# Reviewing changes to a minibinder against bacterial HU

The target is a bacterial DNA-binding protein of the HU family, which helps organize the chromosome.

Target sequence: MNRKDAVNHMAAKANITKGQADAALTALLDGIIDTLKSNGKVTFIGFGTFMVKQQKARKGFNPNTKKPMTIPASKKAKFKAGSKLQEALS

Starting binder: SSVDVKEVDKVIKEAEKVLKELQEVLKKAPPETKPGIQFFIAILQNLIENLEASKNGPDAKPQKKMVKKFAKALKPILANLRKKLKKKKKS

This is the structural model for those sequences.
């Protein structure tokens, strides 16, 4: 299921226009992105949580140059499934 | 924090008004449309709760923006659903 299919599905299920469904979905997706940019979490009860996993800068070794290097800090988006979603997959 | 807590409370109050209106529409909605309306209610309620929990923290600003945008998107949906219910009642 892609974004277009999700919009069409929401519009049909709620008996609303595709434009209305798209605006609602866009508000959610943009809000998740902005919240993760601020290192926040977005929880949907019964479904799961969108969050950020931080990886601190650390020292490493460059095998090609044989010199010390710094591995920079990074951020990764993560989703943790809630119990109801996980149970549905069993 | 750069976010004004009074503005967060105002956004919560406005979103709760939209939530109550959705709940009233749900009561009158045709059975085949109720699951979609229930989905919007569940999402909006969840977003309000997230914002309430975070309003004094570092992610209050993006959460406020998300609630405000989602509630704003639901207002024309509400108007459309109410018009459909009003026409059905008169026929």
């Amino acid at each position: 299921m892609n974004r277009k299919d999700a919009v069409n599905h929401m519009a049909a299920k709620a008996n609303i226009t595709k434009g209305q469904a798209d605006a609602a979905l866009t508000a959610l997706l943009d809000g998740i992105i902005d919240t993760l940019k601020s290192n926040g979490k977005v929880t949907f009860i019964g479904f799961g949580t969108f969050m950020v996993k931080q990886q601190k800068a650390r020292k490493g070794f460059n095998p090609n140059t044989k010199k010390p290097m710094t591995i920079p800090a990074s951020k990764k988006a993560k989703f943790k499934a809630g119990s109801k979603l996980q149970e549905a997959l069993s | 924090s750069s976010v004004d807590v009074k503005e967060v409370d105002k956004v919560i109050k406005e979103a709760e008004k939209v939530l109550k209106e959705l709940q009233e529409v749900l009561k009158k909605a045709p059975p085949e449309t109720k699951p979609g309306i229930q989905f919007f209610i569940a999402i909006l309620q969840n977003l309000i709760e997230n914002l309430e929990a975070s309003k004094n923290g570092p992610d209050a600003k993006p959460q406020k923006k998300m609630v405000k945008k989602f509630a704003k998107a639901l207002k024309p949906i509400l108007a459309n659903l109410r018009k459909k219910l009003k026409k059905k009642k008169k026929s």

The site spans a largely nonpolar helical surface (target A23, A24, A27 and L28) and an adjoining strand and loops (target K41 to I45). Target N15 and Q20 lie on one side, and the acidic target D30 and D34 on the other. The 91-residue binder meets this surface mainly through its second and third helices.

All complexes described here are computer models, so the binding outcomes are predictions rather than measurements. Each mutant is made from, and compared with, the best design so far, called the template. Residues belong to the binder unless marked as the target's.

## F39I/F40I/I43M/L47A

Predicted binding is weaker with these four changes in helix 2. In the template, F40 rests against target A14 and I16, I43 and L47 meet target L28, and F39 grazes target M10. The mutant cannot be placed reliably on the target. Lost nonpolar bulk is a plausible cause, though no single change can be blamed.

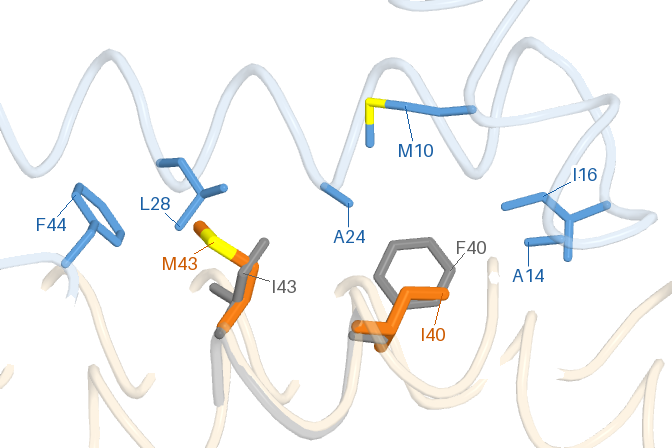
I43M and F40I laid onto the template's pose, with old side chains in gray, new ones in orange, and target residues including A14, I16 and L28 in blue. The close-ups each come from a single predicted structure, whose polar contacts are dashed; the text follows the consensus of the predictions, so the two can differ.

## P62A

P62A gives stronger predicted binding and becomes the template. Alanine at this helix 3 position lies against target D34 and T35, just as proline does. The contacts do not explain the gain, which may reflect alanine's greater ease in a helix.

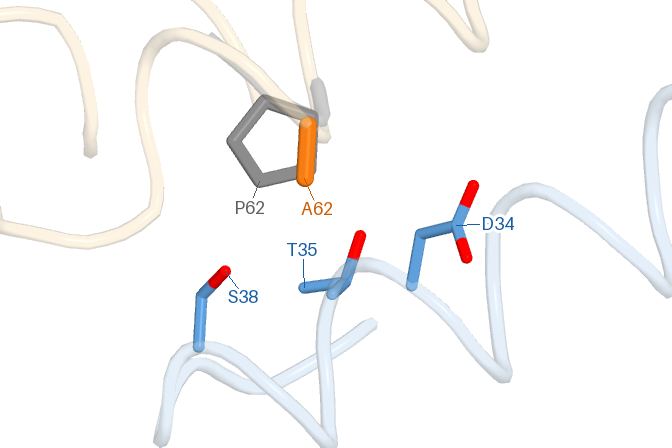
P62A beside target D34, T35 and S38.

## K13A

With K13A, predicted binding is about the same, and the template stays. Neither lysine nor alanine at this helix 1 position makes lasting contact with the target.

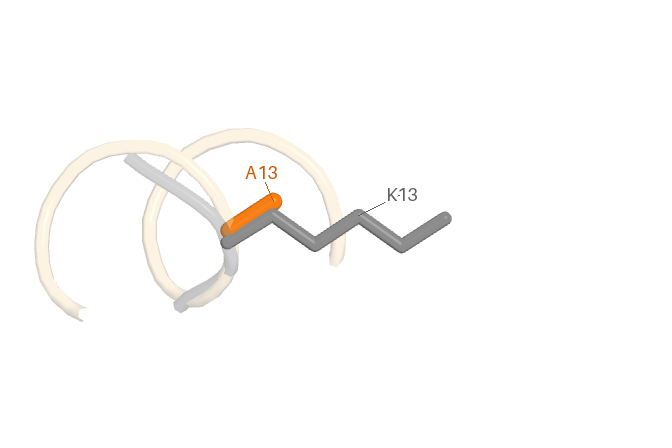
K13A, with no target residue near enough to draw.

## N50D

N50D makes predicted binding much weaker. N50, in helix 2, hydrogen-bonds to the backbone of target T43, whereas the mutant has no dependable bound arrangement. Aspartate is similar in size but lacks the amide's hydrogen-bond donor, and its charge probably sits poorly against the strand.

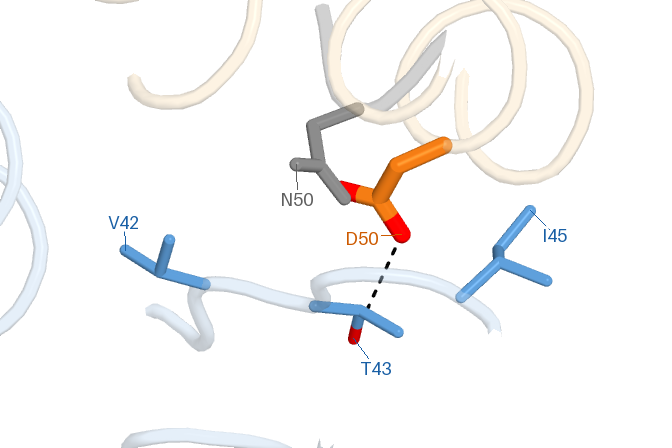
N50D near target V42, T43 and I45.

## K84N

Predicted binding is essentially unchanged by K84N, which is not kept. K84, in helix 3, hydrogen-bonds to both the backbone and side chain of target N15, while the shorter asparagine hardly reaches it. These bonds appear to add little, perhaps because water competes for them.

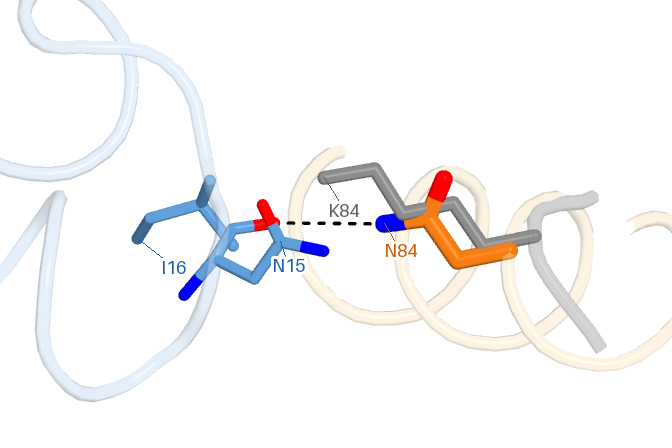
K84N beside target N15 and I16.

## G36Y/L47M/P76N/I77M

This combination has much weaker predicted binding. In the template, G36 of helix 2 skims target K13 and A14, and L47 contacts target L28 and F44. In helix 3, the P76 backbone bonds to target Q20, and I77 sits against target I16 and Q20. The mutant's placement is uncertain. Tyrosine may crowd the space beside glycine, or the flexible methionines may fit less snugly, but the effects cannot be separated.

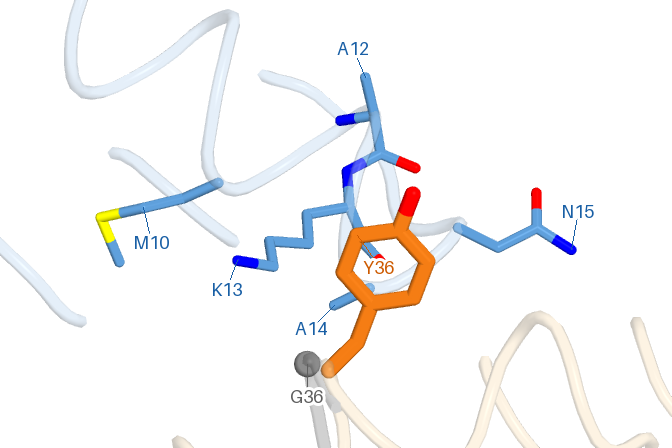
G36Y laid onto the template's pose near target M10, K13 and A14.

## N50Y

Predicted binding is much weaker with N50Y, too. No convincing complex emerges once the asparagine bonded to target T43 is replaced by a large ring. Together with N50D, this suggests that the strand needs a compact, neutral hydrogen-bonding partner here.

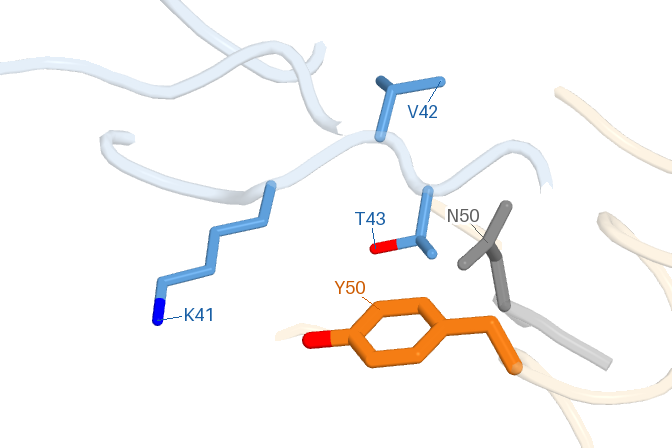
N50Y near target K41, V42 and T43.

## F39L/I43W/D59W/N80S

Together these changes leave predicted binding much weaker. The template's F39 brushes target M10, I43 meets target L28, loop residue D59 rests against target T35 and G40, and N80 hydrogen-bonds to target Q20. The two tryptophans may be too bulky, but the mutant lacks a trustworthy pose and the cause remains open.

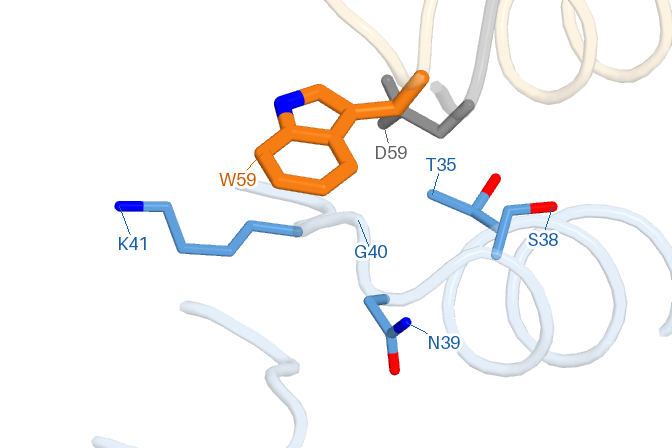
D59W near target T35, S38 and G40.

## E49D

E49D leaves predicted binding about level and is not carried forward. Shortening this helix 2 side chain removes a glancing contact with target I45, which seems to matter little.

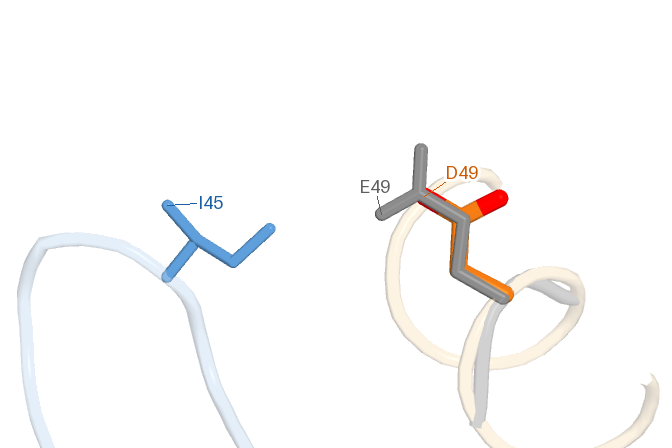
E49D near target I45.

## K69R

Predicted binding is much stronger with K69R, which joins P62A in the template. Lysine at this helix 3 position only grazes target A27 and D30. Arginine lies against the former and forms a salt bridge with the latter, probably helped by its reach and broad charged group. Elsewhere, T33 gains contact with target A14.

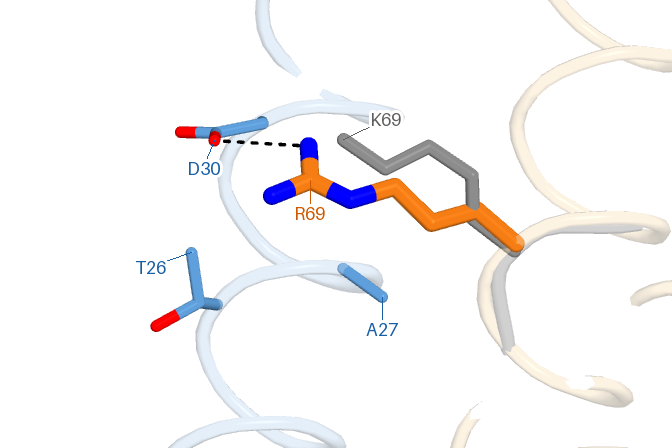
K69R beside target T26, A27 and D30.

## V8I/Q63I/R69K/K84Q

This mutant shows much weaker predicted binding. It gives up the arginine paired with target D30, along with Q63, which contacts target T35 and hydrogen-bonds to the backbone of target K41. Isoleucine's side chain cannot make that bond. V8 has no steady target contact, and K84's bonds to target N15 seem dispensable from K84N. Q63I and R69K are therefore the likelier causes, although there is no reliable complex to inspect.

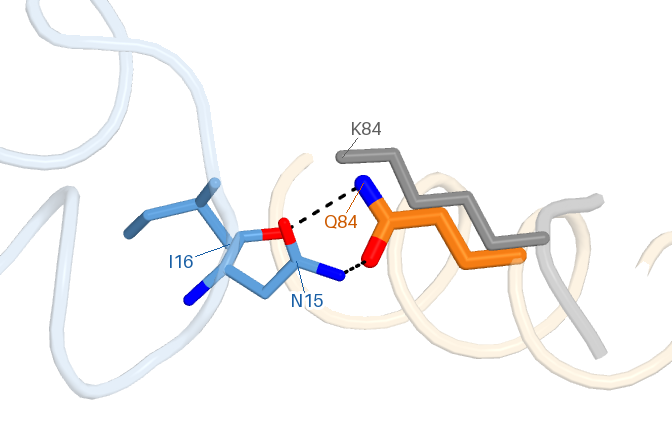
K84Q beside target N15 and I16.

## P76S

On its own, P76S gives weaker predicted binding, so the template keeps proline. Serine retains the backbone hydrogen bond to target Q20 and adds one from its side chain. However, T33 loses contact with target A14, F39 with target M10, and M66 with target I32. A shift in the overall fit may outweigh the local gain.

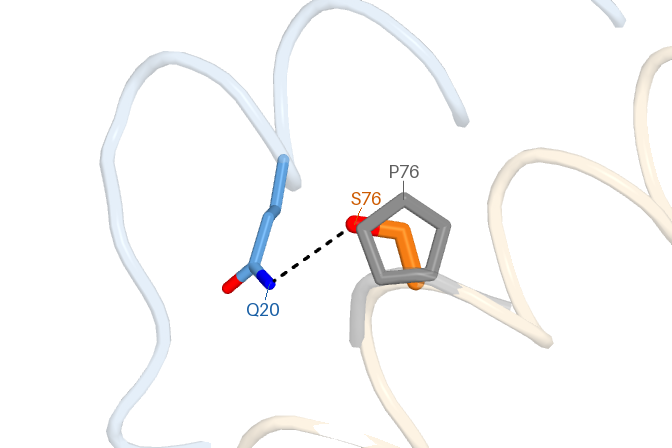
P76S beside target Q20.

## N46S

N46S makes predicted binding stronger and enters the template. Both residues at this helix 2 position touch target F44 and hydrogen-bond to the backbone of target I45. The smaller serine may make that bond more comfortably, but the contacts themselves show no reason for the gain.

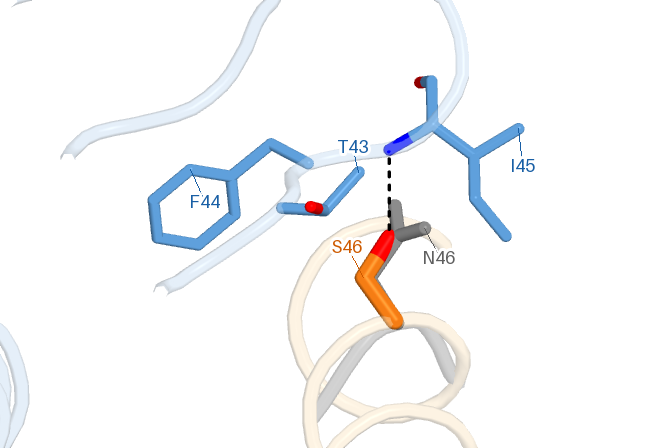
N46S beside target T43, F44 and I45.

## S46L/L47M/R69Q/I77S

Much weaker predicted binding follows from these four changes. Leucine cannot supply S46's side-chain bond to target I45, and glutamine cannot form R69's salt bridge with target D30. Serine offers less nonpolar surface than I77 to target I16, while L47M reshapes the side chain facing target L28 and F44. Any of these could contribute, and the mutant settles into no clear pose.

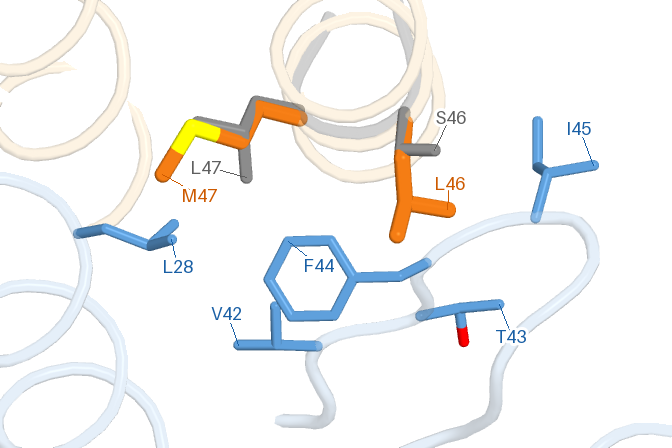
S46L and L47M laid onto the template's pose near target L28, F44 and I45.

## I43V

Predicted binding holds about steady with I43V, and the template retains isoleucine. Valine still reaches target L28, although F39 loses contact with target M10. A slightly smaller branched side chain appears to be tolerated.

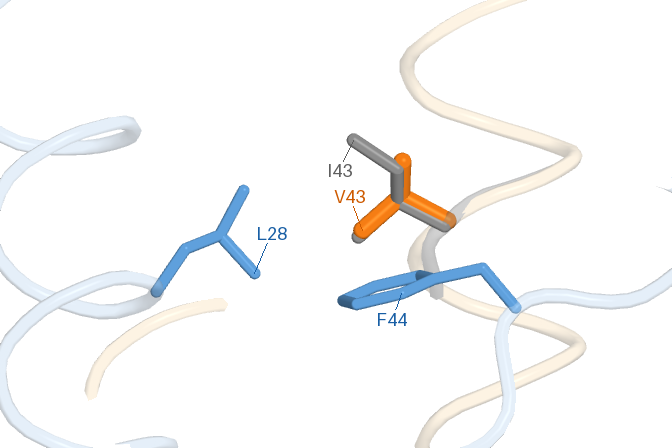
I43V beside target L28 and F44.

## D59A

D59A yields weaker predicted binding. Aspartate in this loop rests against target T35 and G40, whereas alanine only skims them and target S38. L47 also loses contact with target L28, A62 with target T35, and F39 with target M10. D59 may thus help seat both helices.

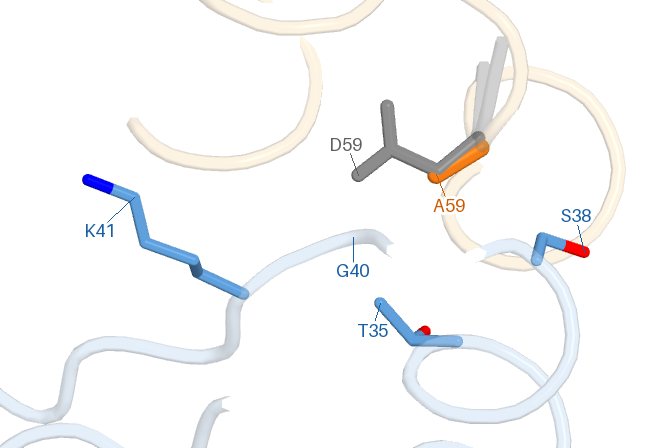
D59A near target T35, S38, G40 and K41.

## E49Q/A71V/P76S/N80T

Predicted binding is stronger with this set, and all four changes are kept. S76 adds a side-chain hydrogen bond to target Q20, and T80 bonds to that residue as N80 does. Position 49 still just brushes target I45, position 71 still has no lasting target contact, and L47 loses contact with target F44. Since P76S alone is unfavorable in an earlier template, its effect may depend on context or be offset by the other changes. None can take individual credit.

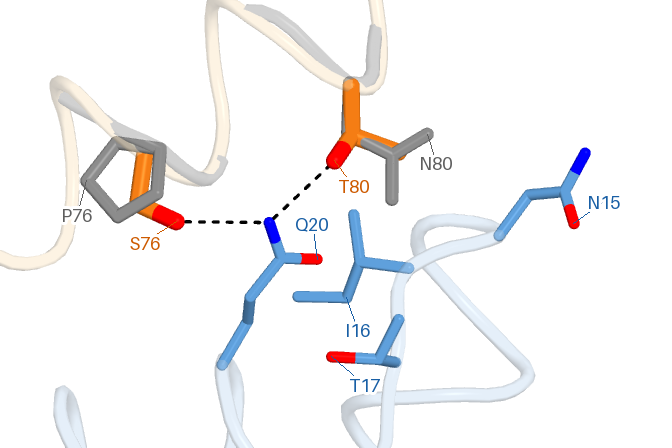
N80T and P76S near target N15, I16, T17 and Q20.

## The design carrying N46S/E49Q/P62A/K69R/A71V/P76S/N80T

This last mutant is the best overall, with much stronger predicted binding than the starting binder and a confidently modeled interface.

Final binder: SSVDVKEVDKVIKEAEKVLKELQEVLKKAPPETKPGIQFFIAILQSLIQNLEASKNGPDAKAQKKMVKRFVKALKSILATLRKKLKKKKKS

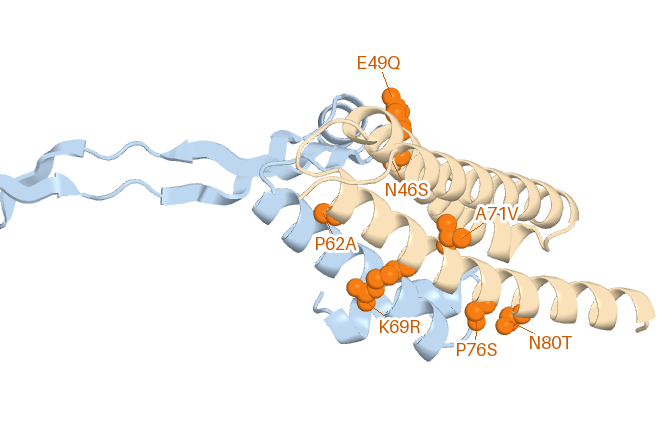
The whole final complex, with the target in pale blue, the binder in pale orange, and side chains that differ from the start as orange spheres.

## What this target wants from a binder

The predictions favor a nonpolar core. F40, I77 and L81 gather around target I16, while I43, L47 and F70 cover target L28. M66 meets target G31 and V42, and the small A73 fits against target A23 and A24. Valine also serves at 43, but the other core positions are untested individually.

Around that core, they favor neutral hydrogen-bonding side chains facing the target backbone: serine at 46, asparagine at 50 and, less certainly, glutamine at 63. Arginine at 69, paired with target D30, gives the clearest gain. Alanine is preferred to proline at 62, and aspartate to alanine at 59. S76 and T80 at target Q20 are supported only as part of a combination, while positions 13, 49 and 84 tolerate the single changes tried.

The predictions argue against an acid or a large ring at 50, and against combinations that strip the core, crowd the interface with large aromatics or remove several polar anchors. An added hydrogen bond is best judged alongside what happens to the rest of the interface.